Interviewer: An arginine sits on a strand of our target, an ArsR/SmtB family transcription factor from Lactobacillaceae, with a lysine and a valine beside it. The binder is a nanobody, and both chains are numbered sequentially.

The target sequence: MKKQTQATEASINVFKALADPIRLAIIRYLRQHDQALSCGEIGQAMQISKTSGSYHFKILQEAGLITVRKVGREKFVKLDRVTFDHYLIHFWQNL

The starting nanobody: QVQLQESGGGLVQAGGSLRLSCTVSGRTFNDGITGWFRQAAGKGREFVAAMDLRDDTTYHTDSVKGRFTISKDSAKNTMYLQMNSLKPEDTAVYYCAHQPESDGDFDLESLKNWGQGTQVTVSS

In silico complex, binder last:
Amino acid sequence: MKKQTQATEASINVFKALADPIRLAIIRYLRQHDQALSCGEIGQAMQISKTSGSYHFKILQEAGLITVRKVGREKFVKLDRVTFDHYLIHFWQNL
Amino acid sequence: QVQLQESGGGLVQAGGSLRLSCTVSGRTFNDGITGWFRQAAGKGREFVAAMDLRDDTTYHTDSVKGRFTISKDSAKNTMYLQMNSLKPEDTAVYYCAHQPESDGDFDLESLKNWGQGTQVTVSS
Repeated sequence: MKKQTQATEASINVFKALADPIRLAIIRYLRQHDQALSCGEIGQAMQISKTSGSYHFKILQEAGLITVRKVGREKFVKLDRVTFDHYLIHFWQNL
Repeated sequence: QVQLQESGGGLVQAGGSLRLSCTVSGRTFNDGITGWFRQAAGKGREFVAAMDLRDDTTYHTDSVKGRFTISKDSAKNTMYLQMNSLKPEDTAVYYCAHQPESDGDFDLESLKNWGQGTQVTVSS
């Protein structure tokens, strides 16, 4: 029961994270560039403040849709395709 | 223990190209991050480029983006840095580094596995 309840909650969190126009725009931007991008570049492209950017990245990261890693002096963001594919492409099969 | 050996440094004219190699020995070449830092005379080490060995994600500092390309040859446990359109400000000792932990940061504070460095000199 714990495993099924946790999988259901994870699925819900993915959809909640995607139910925002700014977060969808972030995902689309990352998809178009097909590489890790700095938080600063994404924030500038989305025309959002650093605080607003951090808020959105936190939500996406907690849903498992992106990873954030410090490389050099900057934080870089990339899509987590495995989580994305698991919960979204195979959504029907995972019910 | 991870051990790193750089090669391919040298003297080149501005606008030229060089390819650096980093051969990684040990048990973790297919996981973690391997990449390059450089140190110009009188300055600290700065990040250049890196690759996540699990999924081939690449990272570049802004000043080399579009000019430097990082790649690997998994059969030879070797990481390459192709440096094109070289400028005098690219002159530095280039160090290969490896972070064996997949989720570990790739920065000066976290890195423990370094090569000995190879000199790149770009003349004007």

How do they meet?

Designer: Every structure and verdict on binding here comes from computation, not measurement. That arginine, R69, faces binder I33, D52 and S102. CDR3 runs along target K70, V71 and G72, while CDR2 reaches target A36, F76 and K78. Each variant is compared with the template, the best design so far.

Interviewer: Take F106->L and D107->Y in CDR3. F106 rests on target V71 and makes backbone hydrogen bonds with K70 and G72; D107 forms a salt bridge with K70.

Designer: The prediction is about level, so the template stays. L106 touches target R69 and V71 and keeps the K70 backbone bond, while Y107 finds no steady partner. The salt bridge appears dispensable.

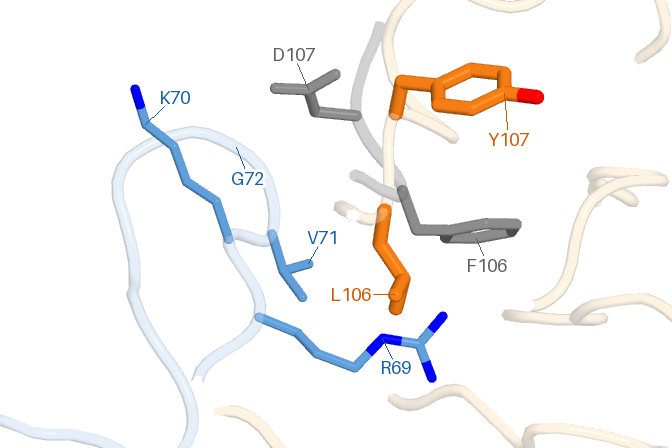
F106->L and D107->Y near target R69, K70, V71 and G72, with old side chains gray, new ones orange and target residues blue. Dashes in these pictures mark polar contacts in a single prediction; the text follows the consensus of the predictions, so the two can differ.

Interviewer: What about I33->K in CDR1, where isoleucine lies against target R69?

Designer: It ranks about the same and is not kept. K33 only grazes target V71, and binder D52 loses both salt bridges. New framework contacts with target F76, E74 and S38 may compensate.

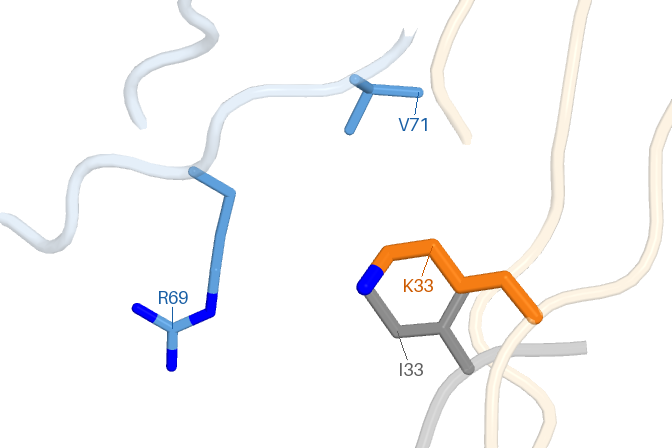
I33->K beside target R69 and V71.

Interviewer: Suppose F106->Y accompanies D107->Y, at those positions facing target K70 to G72?

Designer: Another tie, leaving the template alone. Y106 reproduces phenylalanine's contacts, as its similar ring would suggest, and Y107 leans on target K70 and G72.

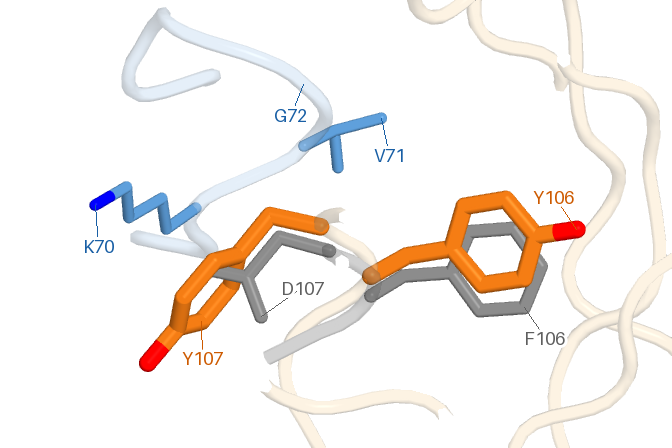
F106->Y and D107->Y with target K70, V71 and G72.

Interviewer: How do T57->Y and G104->W fare? T57, in CDR2, touches target A36 and hydrogen-bonds to K78; G104, in CDR3, just brushes R69.

Designer: The ranking holds steady, and neither is adopted. Y57 contacts target Q35, A36 and K78 without the hydrogen bond, and W104 bonds to R69 through its backbone. The bulk seems tolerated but unrewarded.

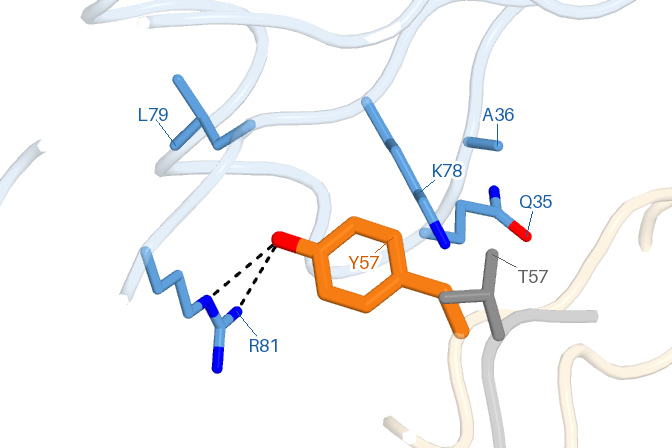
T57->Y among target Q35, A36, K78, L79 and R81.

Interviewer: And D52->T with T57->S? In CDR2, D52 bridges target R69 and K78, while T57 meets A36 and K78.

Designer: No real difference, so the template stands. T52 scarcely reaches target R69, and S57 retains the K78 hydrogen bond. The contacts don't explain why losing two salt bridges costs so little.

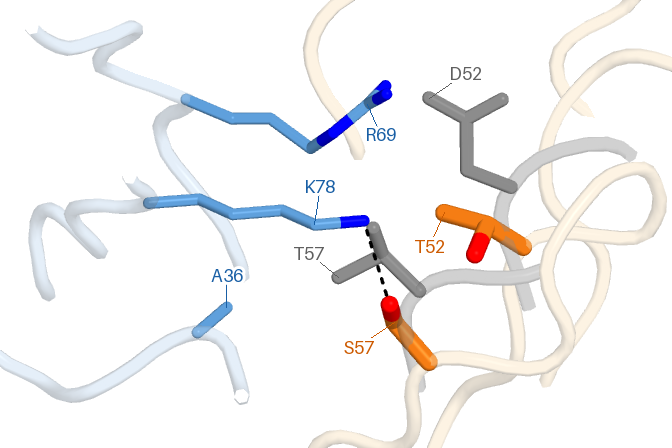
D52->T and T57->S near target A36, R69 and K78.

Interviewer: Consider D105->E with F106->Y. D105 touches target K70 and hydrogen-bonds to its backbone; F106 covers V71 and pairs with the strand.

Designer: That is a predicted gain, and both enter the template. E105 only skims target K70, while Y106 keeps V71 and the G72 backbone bond. The framework picks up target F76, E74 and S38, but so it did in variants that tied. The cause is unclear, and neither change can take sole credit.

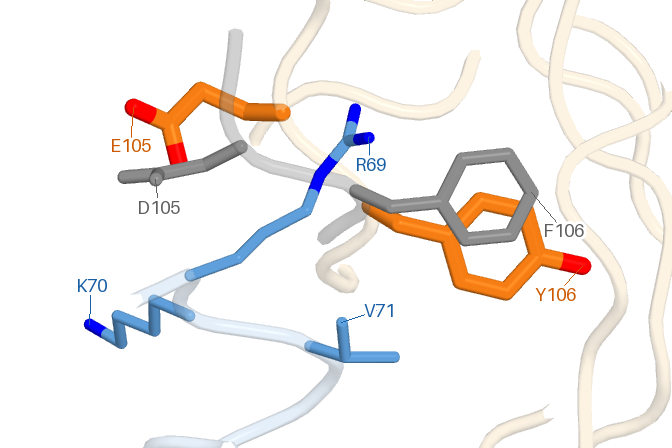
D105->E and F106->Y beside target R69, K70 and V71.

Interviewer: What happens with I33->V and Y59->F? I33 meets target R69, and Y59, in CDR2, nestles among A36, R69, V71 and F76.

Designer: The pair ranks lower and is dropped. F59 keeps those neighbours, while the shorter V33 hardly reaches target R69. Either the shorter reach or the missing hydroxyl could be responsible.

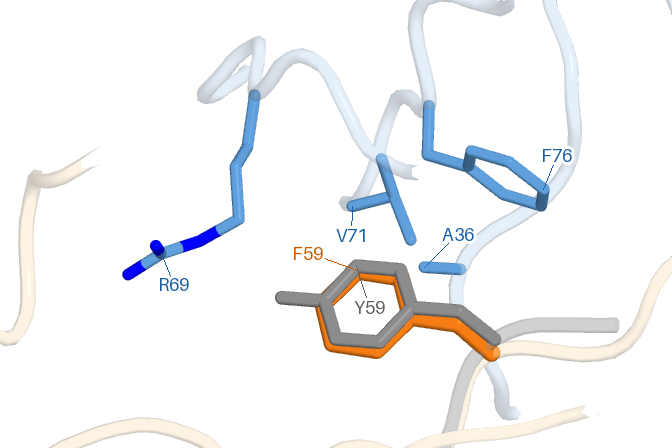
Y59->F among target A36, R69, V71 and F76.

Interviewer: In this template, D107 lies against target G72, without its salt bridge. What does D107->T do?

Designer: It comes out ahead in the prediction and is carried forward. T107 rests on target K70, and binder Y59 and H60 gain hydrogen bonds to R69 and Q35, though some framework contacts go. A compact neutral residue may sit better along the lysine's hydrocarbon stem.

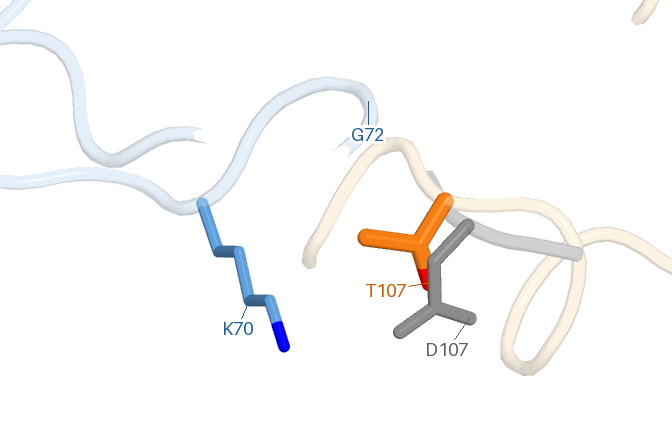
D107->T near target K70 and G72.

Interviewer: How about T58->L and E105->N? T58, in CDR2, pairs its backbone with target A36, and E105 lies on K70.

Designer: They finish even with the template, which remains. L58 preserves the backbone pairing, and N105 adds a hydrogen bond to target K70's backbone, with no evident net benefit.

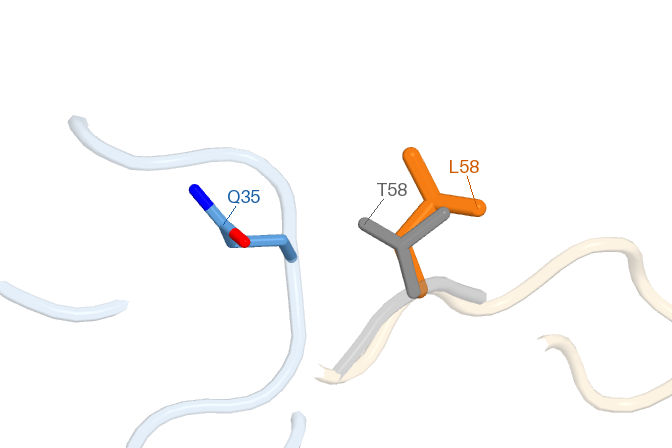
T58->L beside target Q35.

Interviewer: Take I33->L and T107->R, replacing residues that touch target R69 and K70 respectively.

Designer: A large predicted loss, so the pair is discarded. L33 still meets target R69, but R107 brings a positive charge against K70. Repulsion is the likely cause, although the change isn't isolated.

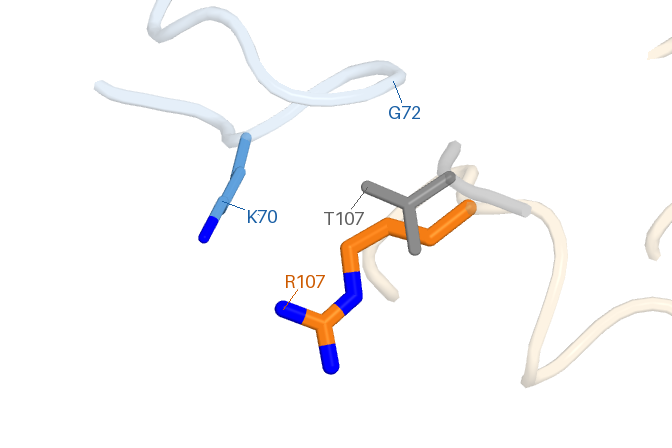
T107->R near target K70 and G72.

Interviewer: And T58->F with E105->D, where the old residues hold target A36's backbone and touch K70?

Designer: This variant comes out behind and is set aside. D105 hydrogen-bonds to target K70's backbone, but F58 loses the A36 pairing and binder H60 lets go of Q35. The ring may unsettle that edge of the interface.

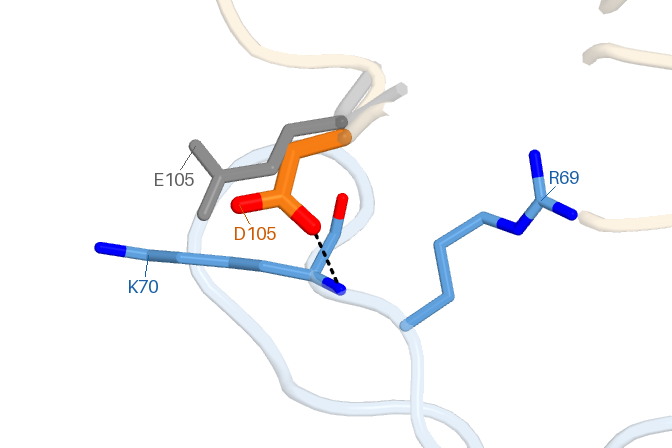
E105->D beside target R69 and K70.

Interviewer: What of S102->Q and E105->Y in CDR3? S102 bonds to target R69 through its backbone, and E105 contacts K70.

Designer: They rank lower; the template is unchanged. Both local contacts survive, yet binder T58, Y59 and H60 lose contacts with target A36, R69 and Q35. Larger side chains here may shift how the nanobody sits.

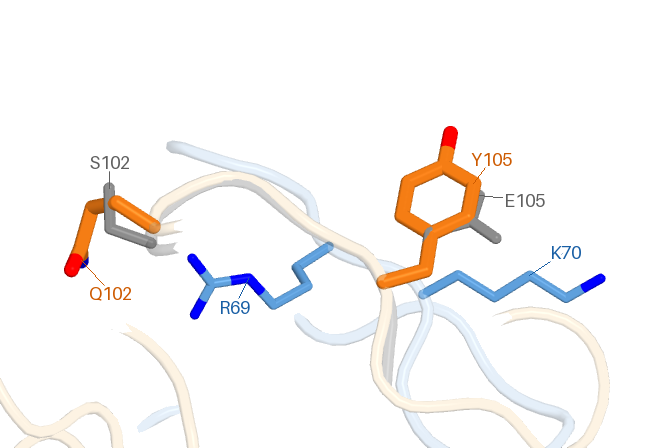
S102->Q and E105->Y near target R69 and K70.

Interviewer: What about Y59->F alone? Y59 touches target A36, V71 and F76, and now hydrogen-bonds to R69.

Designer: A predicted loss, so tyrosine stays. F59 keeps the hydrophobic neighbours but loses target R69, and binder H60's bond to Q35 disappears. The hydroxyl seems useful, perhaps because it suits a partly polar setting.

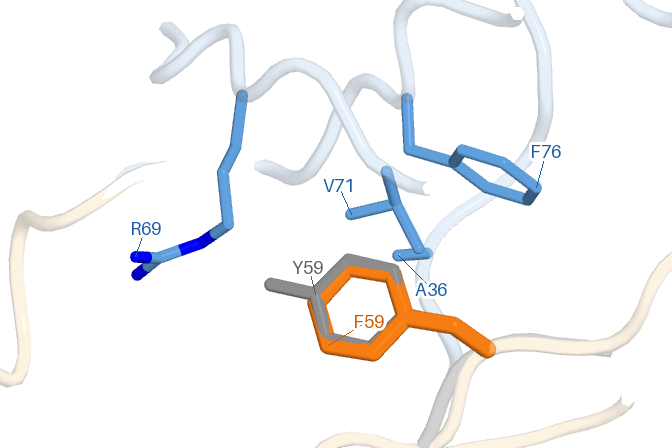
Y59->F with target A36, R69, V71 and F76.

Interviewer: Consider I33->L with T57->V. I33 meets target R69; T57 touches A36 and hydrogen-bonds to K78.

Designer: Together they rank higher and join the template. L33 stays on target R69, and V57 fits against Q35, A36 and K78. Swapping hydroxyl for methyl may suit that surface, though the credit can't be divided. Binder Y59 loses its R69 bond, so that bond alone probably doesn't explain tyrosine's value. Leucine's presence here also strengthens the suspicion that R107 caused the earlier loss.

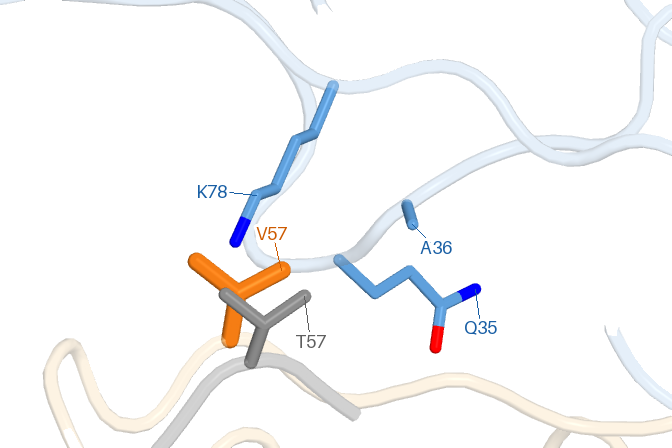
T57->V against target Q35, A36 and K78.

Interviewer: And Y59->P, replacing the ring that spans target A36, V71 and F76?

Designer: It falls far behind in the prediction and is rejected. P59 still touches target V71 and F76 but not A36, and binder T58 and G104 lose backbone bonds to A36 and R69. Proline covers less surface and probably distorts the binder's strand.

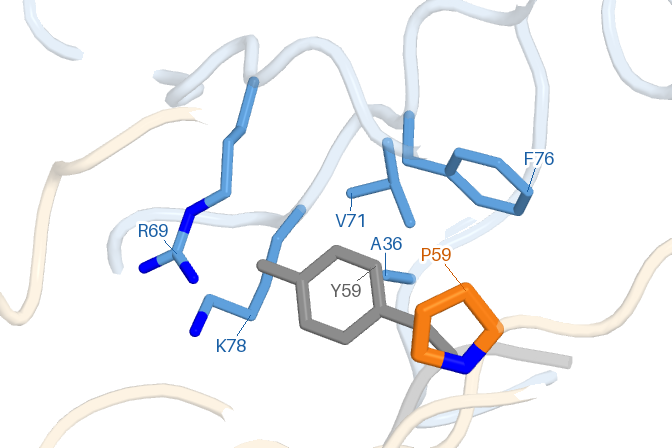
Y59->P among target A36, R69, V71, F76 and K78.

Interviewer: V57 lies against target Q35, A36 and K78. How does V57->E do?

Designer: It ranks far lower, so valine remains. E57 hydrogen-bonds to target A36's backbone but forms no salt bridge with K78. Meanwhile binder D52 loses K78 and T58 loses A36. Another acid beside binder D52 and D55 may crowd a spot that accepts neutral residues.

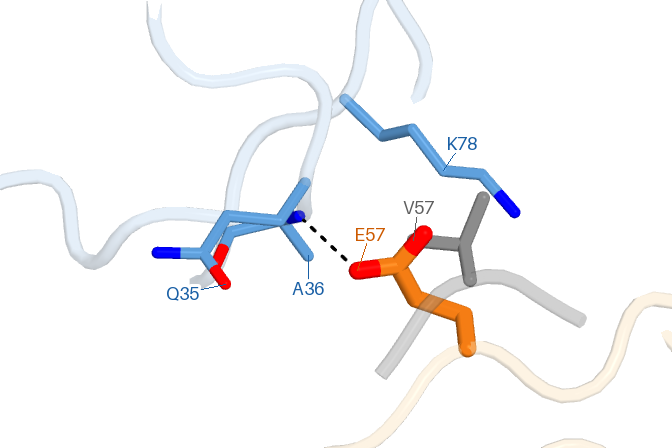
V57->E beside target Q35, A36 and K78.

Interviewer: What about Y106->E? Y106 covers target V71 and pairs its backbone with K70 and G72.

Designer: The predicted loss is large, and tyrosine is retained. E106 has no stable target contact, and its binder neighbours G104 and T107 lose R69 and K70. A nonpolar body, which phenylalanine, leucine and tyrosine all offer, probably holds this loop against the strand.

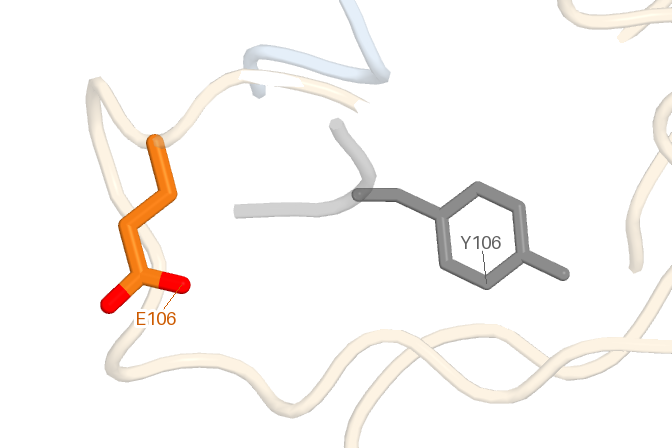
Y106->E, with the old binder laid onto the new pose and no target residue close enough to draw.

Interviewer: Take L33->D and T107->Q, where the old side chains rest on target R69 and K70.

Designer: They come out far behind, and neither is kept. D33 does form a salt bridge with target R69, but binder S102 loses its bond to that arginine, and Q107 only grazes K70 and G72. The new charge pair may not repay the lost packing; either change could be at fault.

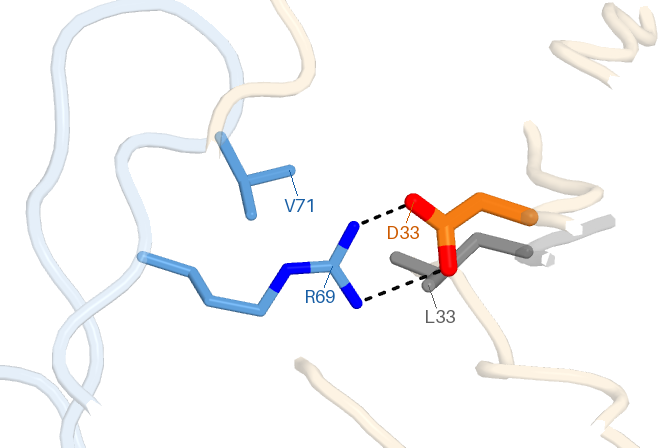
L33->D near target R69 and V71.

Interviewer: And T58->Y, at the residue whose backbone pairs with target A36?

Designer: It ranks lower, so threonine stays. Y58 keeps the pairing and adds contact with target D34 and Q35, which doesn't explain the loss. Still, both variants with an aromatic residue here fall behind.

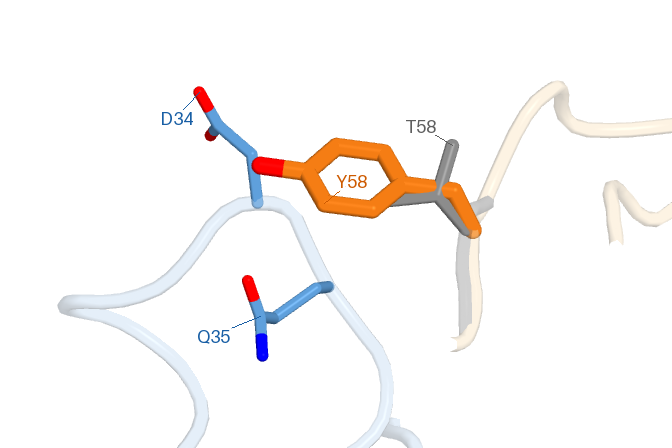
T58->Y beside target D34 and Q35.

Interviewer: Which design is best overall?

Designer: The one carrying I33->L, T57->V, D105->E, F106->Y and D107->T. It ranks far above the start, with a confidently predicted interface.

Its sequence: QVQLQESGGGLVQAGGSLRLSCTVSGRTFNDGLTGWFRQAAGKGREFVAAMDLRDDVTYHTDSVKGRFTISKDSAKNTMYLQMNSLKPEDTAVYYCAHQPESDGEYTLESLKNWGQGTQVTVSS

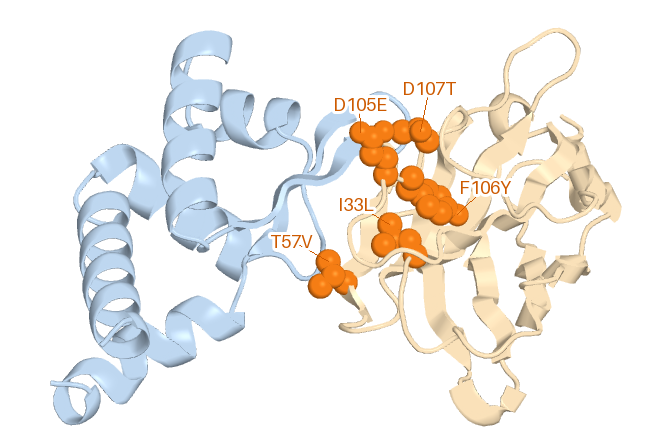
The final complex, target pale blue and binder pale orange, with side chains that differ from the start as orange spheres.

Interviewer: What does this target want from a binder?

Designer: The predictions favor nonpolar cover for target V71 and F76, supported by backbone hydrogen bonds. Binder Y59 spans both, with tyrosine preferred, while framework F47 and a hydrophobic or aromatic residue at 106 lie against V71. Around them, the favored design has leucine at 33 on target R69, valine at 57 by A36 and K78, glutamate at 105 and a small neutral threonine at 107 along K70. Binder D52 and D55 supply salt bridges, though D52 appears replaceable.

The predictions disfavor proline at binder position 59, glutamate at 57 or 106 and aromatics at 58. From paired changes, they also caution against arginine at 107 and aspartate at 33. Although the site is rich in positive residues, the predictions favor close packing and intact backbone pairing over adding acids to meet them.